# Designing a minibinder against a bacterial DUF6881 domain-containing protein

Target, a bacterial DUF6881 domain-containing protein: MFYMRTLWFHDNNDDPSIIYSELDQNRYEVRKIEFFKSGNHLYASQEKERESCLLGELPIPKIEEINKDKQFWAVEISKGEFDNAWEKVIHGKSWPK

Starting binder: MSKKEKLMNEVEQELVEEAVEEAEELREELGEEVGPDEFASMAFDIMMDLMKEGKEELKELAKEYGIDPNEFGMELYDRLRAEKLKIREEAEAQ

All structures here are predicted, and the effect of each mutation is computed rather than measured.

## Binder helices 2 and 3 and the target's strands

Round 1 combines the binder mutations L58R and K59I, which are predicted to destabilize the complex. Both original residues rest against target Trp73. Ile59 still does, but Arg58 only grazes the ring, suggesting that a charged side chain covers it less well than leucine. The starting design remains the running best.

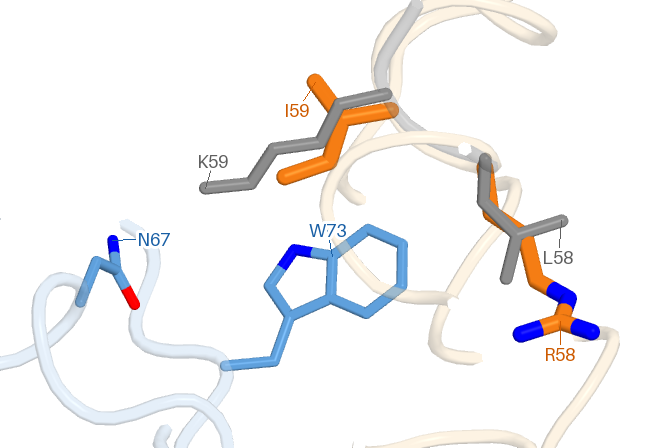
L58R and K59I near target Asn67 and Trp73, with old side chains gray, new ones orange and target residues blue. Each close-up shows one of several predicted models, with close polar atoms joined by dashes; the text counts only contacts that most of the models share.

In round 2, E53R and D78N leave predicted stability about the same, and neither is kept. Two salt bridges disappear, from binder Glu53 to target Lys70 and from binder Asp78 to target Arg5. Either they contribute little or new contacts elsewhere compensate.

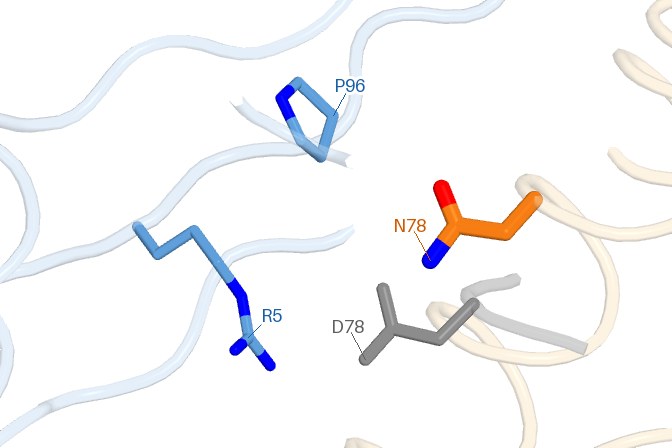
D78N with target Arg5 and Pro96.

Round 3 tries D45Y with M74E, and the pair is predicted to destabilize the complex greatly. Binder Asp45 normally pairs with target Lys37, while binder Met74 lies across target Arg5, Leu7, Trp73, Ala74 and Val75. The variant cannot be placed reliably. Burying a carboxylate on this mostly nonpolar patch is a plausible cause, but so is losing the salt bridge.

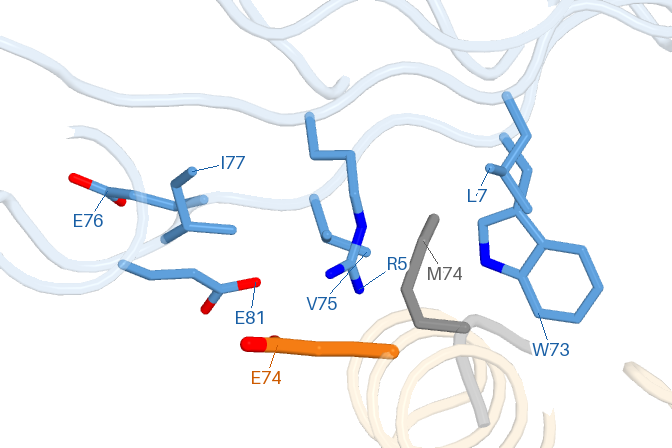
M74E with target residues including Arg5, Leu7, Trp73 and Val75.

Q13E, in round 4, makes no appreciable difference to predicted stability and is set aside. The position lies on binder helix 1, where neither side chain keeps in contact with the target.

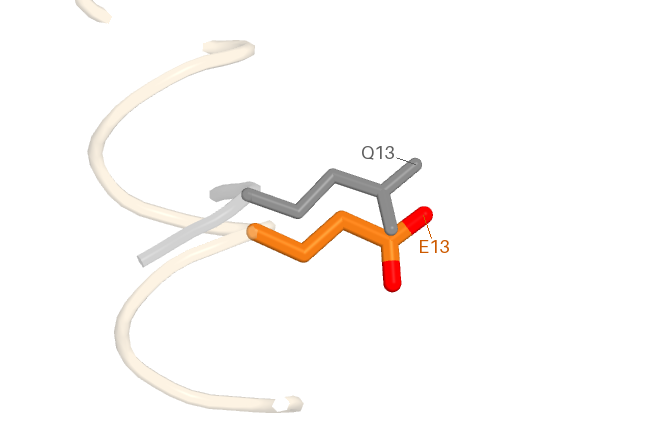
Q13E, with no target residue near enough to show.

Round 5 introduces N70F, which is predicted to destabilize the complex strongly. Asn70, on binder helix 3, hydrogen-bonds to target Trp73 and touches target Val75. Phenylalanine touches both but cannot form the hydrogen bond, and binder Met74 loses contact with Trp73. The site appears to need a polar partner.

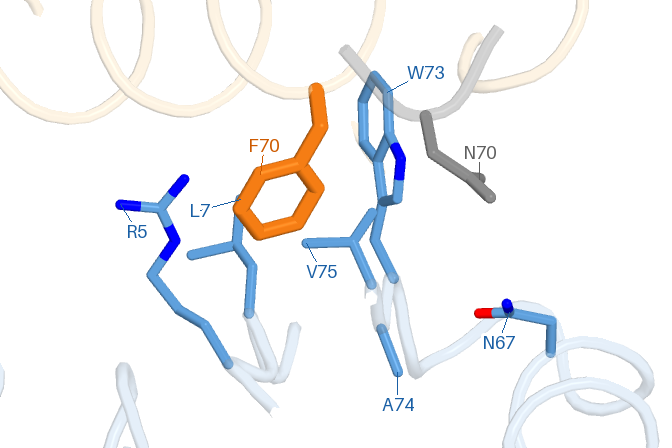
N70F with target residues including Trp73, Ala74 and Val75.

Round 6 introduces M74F, which is predicted to stabilize the complex. Binder Phe74 keeps the contacts with target Arg5 and Leu7 and trades those with Trp73, Ala74 and Val75 for Ile18. A broad, rigid ring probably covers these strand side chains better than flexible methionine. Elsewhere, binder Phe44 reaches target Lys37, and binder Asp78 gives up its salt bridge to target Arg5. This variant becomes the running best.

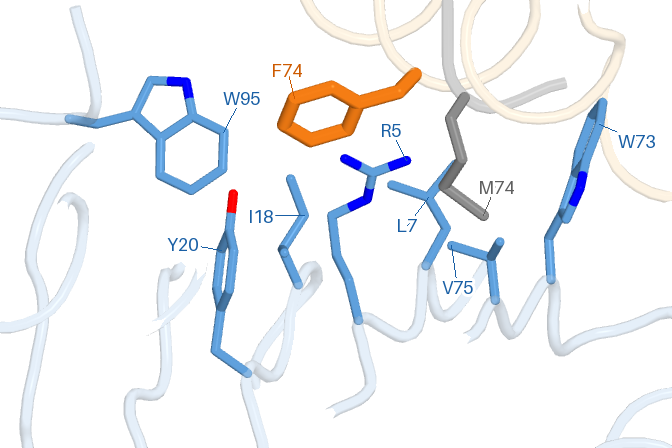
M74F with target residues including Arg5, Leu7, Ile18 and Tyr20.

In round 7, D78V is predicted to destabilize the complex. Binder Asp78 now only skims target Trp95, Pro96 and Lys97, whereas valine settles against Pro96. That added contact does not explain the loss.

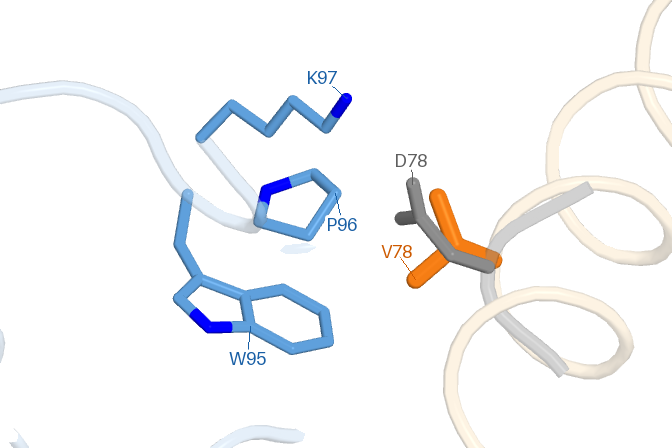
D78V with target Trp95, Pro96 and Lys97.

P69Y and Y77I come together in round 8 and are predicted to destabilize the complex severely. Binder Pro69 hardly meets target Trp73, but binder Tyr77 covers target Leu7, Ser17 and Ile18 and hydrogen-bonds to Ser17. No dependable arrangement emerges for the variant. Isoleucine lacks tyrosine's reach and hydroxyl, though the new bulk at position 69 could also be responsible.

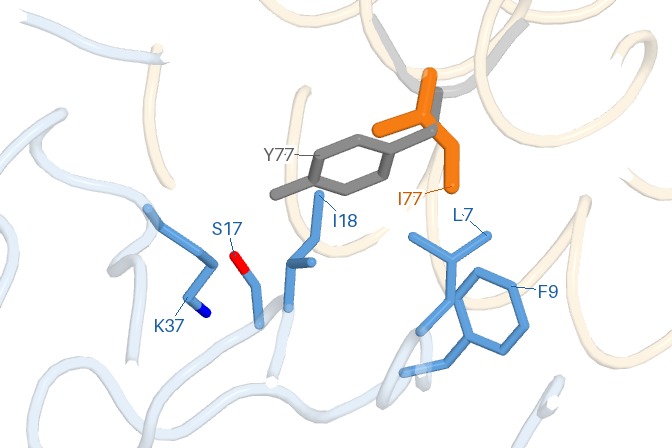
Y77I, overlaid on the earlier design's pose, with target Leu7, Phe9, Ser17, Ile18 and Lys37.

## The target loops bearing Phe9, Lys37 and Lys70

With M48S, round 9 leaves predicted stability essentially unchanged. Binder Met48 leans on target Phe9, which serine scarcely reaches. Binder Tyr77 picks up a contact with Phe9, perhaps compensating, while losing its hydrogen bond to target Ser17. The running best keeps Met48.

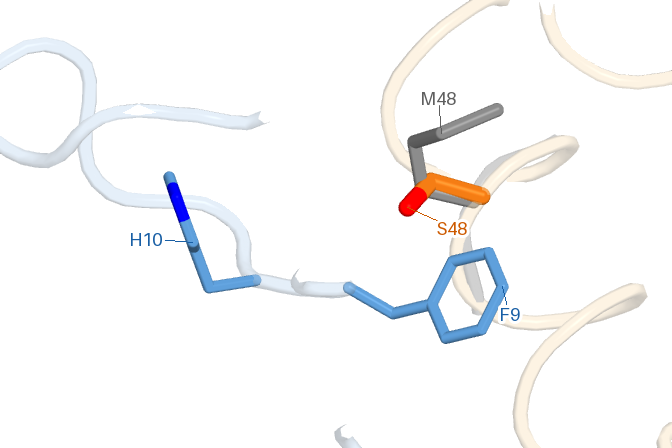
M48S with target Phe9 and His10.

Round 10 pairs M51K with R81Y, and a large destabilization is predicted. Binder Lys51 still touches target Phe9. Binder Tyr81 leaves target Trp95 for Lys37 and Pro96 and hydrogen-bonds to the backbone of Lys37 and Gly39. Meanwhile, binder Leu58 loses target Trp73, and binder Glu71 loses its salt bridge to target Arg5. Those losses, or a charge beside Phe9, may outweigh the new bonds.

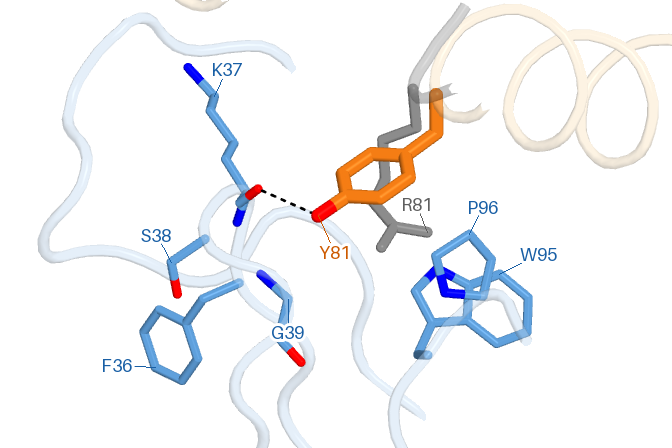
R81Y with target residues including Lys37, Gly39, Trp95 and Pro96.

In round 11, M51F and K55M are predicted to destabilize the complex sharply. Binder Phe51 extends its contacts from target Phe9 to Leu7 and Trp73. Binder Met55 stays against Trp73 but cannot replace the hydrogen bonds that lysine donates to the target backbone at Asn67 and Phe72. Their loss is a likely cost, although the two mutations are not separated.

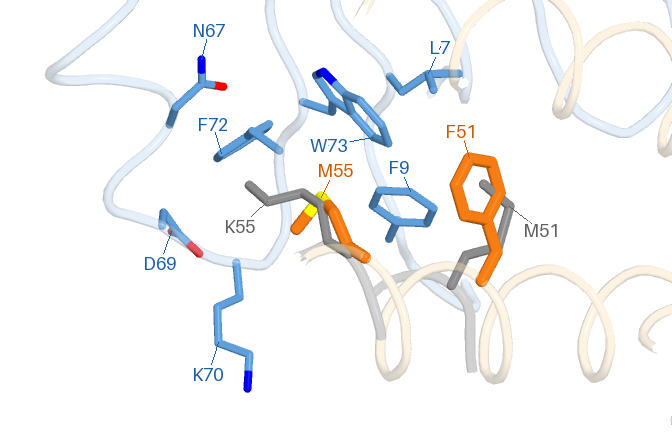
M51F and K55M with target residues including Phe9, Asn67, Phe72 and Trp73.

Round 12 tests K52Y with E53V, a combination predicted to destabilize the complex greatly. In the running best, binder Lys52 lies against target Phe9, Lys70 and Gln71, and binder Glu53 forms a salt bridge with Lys70. The variant has no trustworthy placement. Losing that bridge is tolerated in round 2, so suspicion falls on Tyr52, though valine's poor helix propensity may also matter.

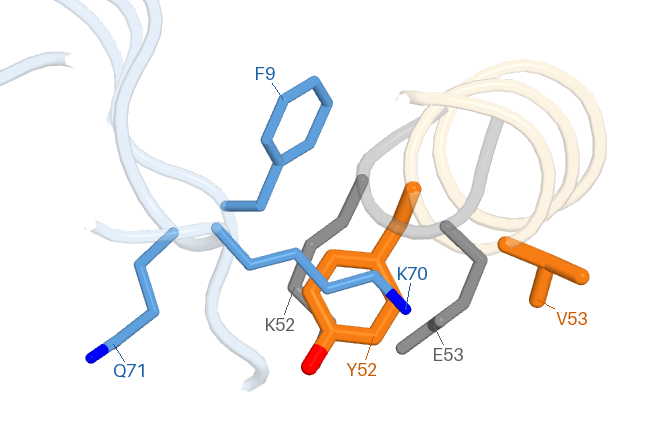
K52Y and E53V with target Phe9, Lys70 and Gln71.

D45E, in round 13, is predicted to destabilize the complex. Both acids touch target Asp11 and form a salt bridge with target Lys37, so the contacts leave the preference for the shorter one unexplained.

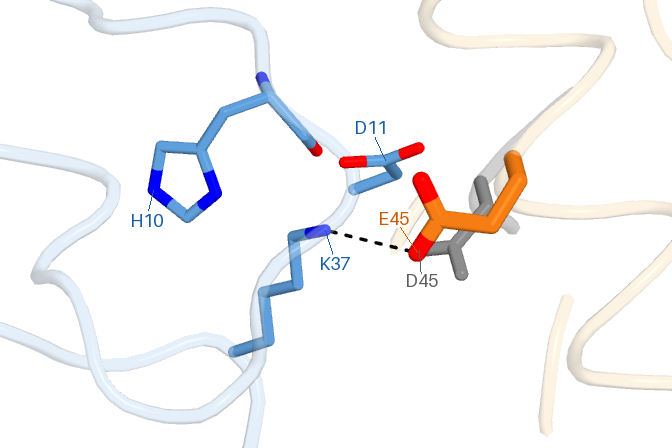
D45E with target His10, Asp11 and Lys37.

## The target surface around Leu7, Phe9 and Trp73

Round 14 combines L58A and F74N, which are predicted to destabilize the complex. Binder Ala58 is nearly out of reach of target Trp73. Binder Asn74 hydrogen-bonds to target Arg5 and the backbone of Trp73 but loses Ile18. The new polar bonds apparently do not repay the nonpolar surface removed at the two sites.

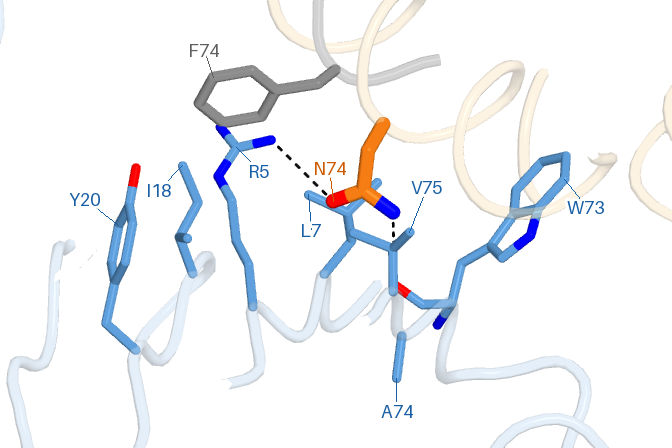
F74N with target residues including Arg5, Leu7, Ile18 and Trp73.

Round 15 combines N70D and D78V, which are predicted to stabilize the complex. Binder Asp70 keeps the hydrogen bond to target Trp73 and the contact with Val75, and binder Val78 rests on target Pro96. Since D78V alone is unfavorable on the same background in round 7, N70D appears to make the difference, at least alongside Val78. The contacts do not show why, though a carboxylate may accept a stronger hydrogen bond than an amide. Both mutations join M74F in the running best.

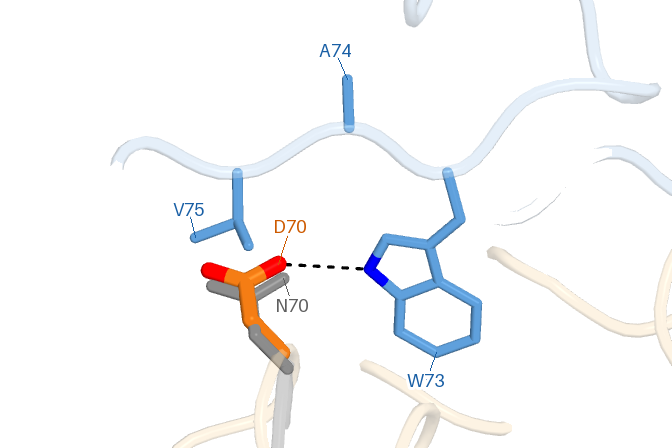
N70D with target Trp73, Ala74 and Val75.

In round 16, K52G is predicted to destabilize the complex. Glycine loses target Gln71 and only brushes target Phe9 and Lys70. The missing side chain probably costs packing, and glycine may also loosen binder helix 2.

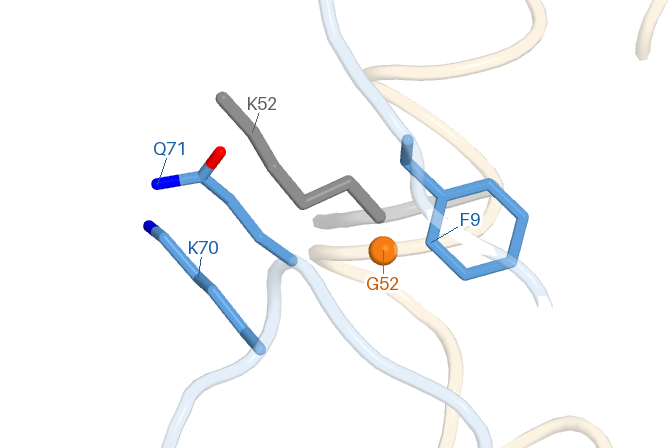
K52G with target Phe9, Lys70 and Gln71.

For F74D, in round 17, the prediction is a severely destabilized complex. Binder Phe74 covers target Arg5, Leu7, Ile18 and Pro96, and with aspartate in its place the binder cannot be positioned with confidence. This single mutation supports the inference that the patch disfavors an acid, even with Arg5 nearby.

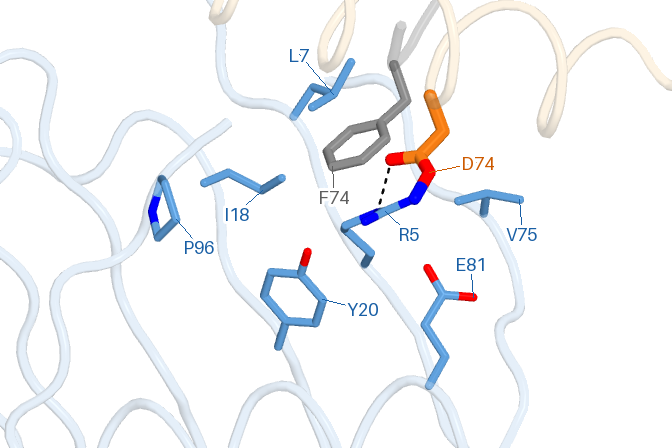
F74D with target residues including Arg5, Leu7, Ile18 and Pro96.

Round 18 tries K52F, which is predicted to destabilize the complex. The ring retains target Phe9 and Lys70 but loses Gln71. Nearby, binder Glu53 loses its salt bridge, and binder Lys55 shifts a hydrogen bond from the target backbone at Asn67 to Lys70. A slender, flexible side chain seems to fit this loop better than a ring.

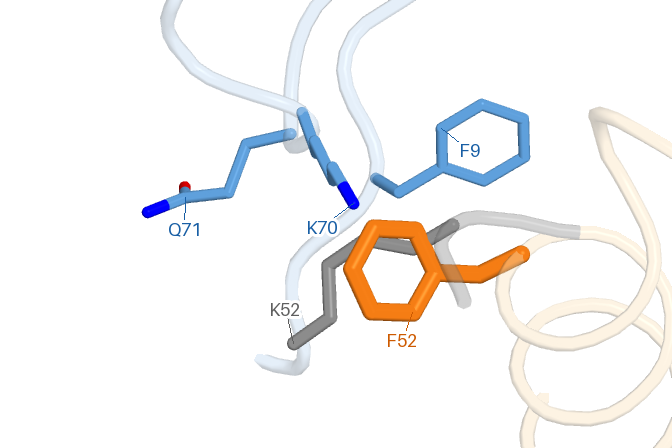
K52F with target Phe9, Lys70 and Gln71.

M51F and F74N, in round 19, are predicted to destabilize the complex greatly. They replace the methionine against target Phe9 and the ring over target Leu7 and Ile18, and the variant has no reliable pose. Each mutation also appears in an earlier unfavorable pair, but neither is tested alone.

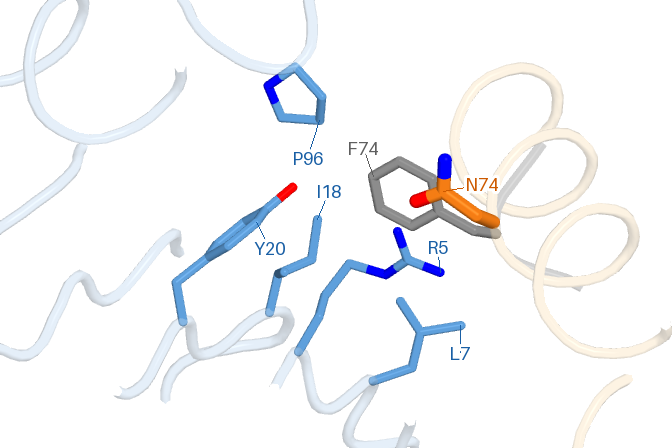
F74N, overlaid on the earlier design's pose, with target Arg5, Leu7, Ile18, Tyr20 and Pro96.

## The interface as a whole

The best design carries N70D, M74F and D78V, which together are predicted to stabilize the complex greatly relative to the start.

Final binder: MSKKEKLMNEVEQELVEEAVEEAEELREELGEEVGPDEFASMAFDIMMDLMKEGKEELKELAKEYGIDPDEFGFELYVRLRAEKLKIREEAEAQ

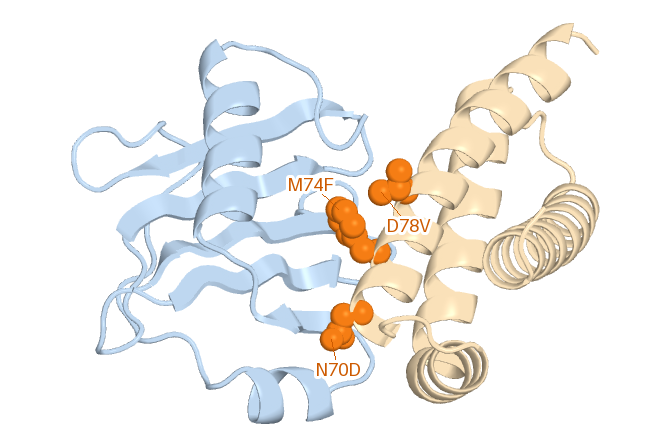
The final complex, with the target pale blue, the binder pale orange and the side chains changed by N70D, M74F and D78V as orange spheres.

On binder helix 3, the predictions favor a large nonpolar side chain at position 74, with phenylalanine the best tried, over target Arg5, Leu7 and Ile18. At position 70 they favor a small hydrogen-bond acceptor facing target Trp73. Binder Tyr77 seems worth keeping, whereas Val78 shows no benefit of its own.

On binder helix 2, they favor Asp45 opposite target Lys37, and Lys52 along target Phe9, Lys70 and Gln71. Paired mutations suggest, less firmly, keeping binder Met51 on target Phe9, binder Leu58 on target Trp73, and binder Lys55 for its hydrogen bonds to the target backbone. Binder positions 13 and 48 tolerate the substitutions tried.

The predictions disfavor an acid at binder position 74, a bulky ring at 70, glycine or an aromatic residue at 52, and a longer acid at 45. Extra contacts alone do not ensure a more stable predicted complex.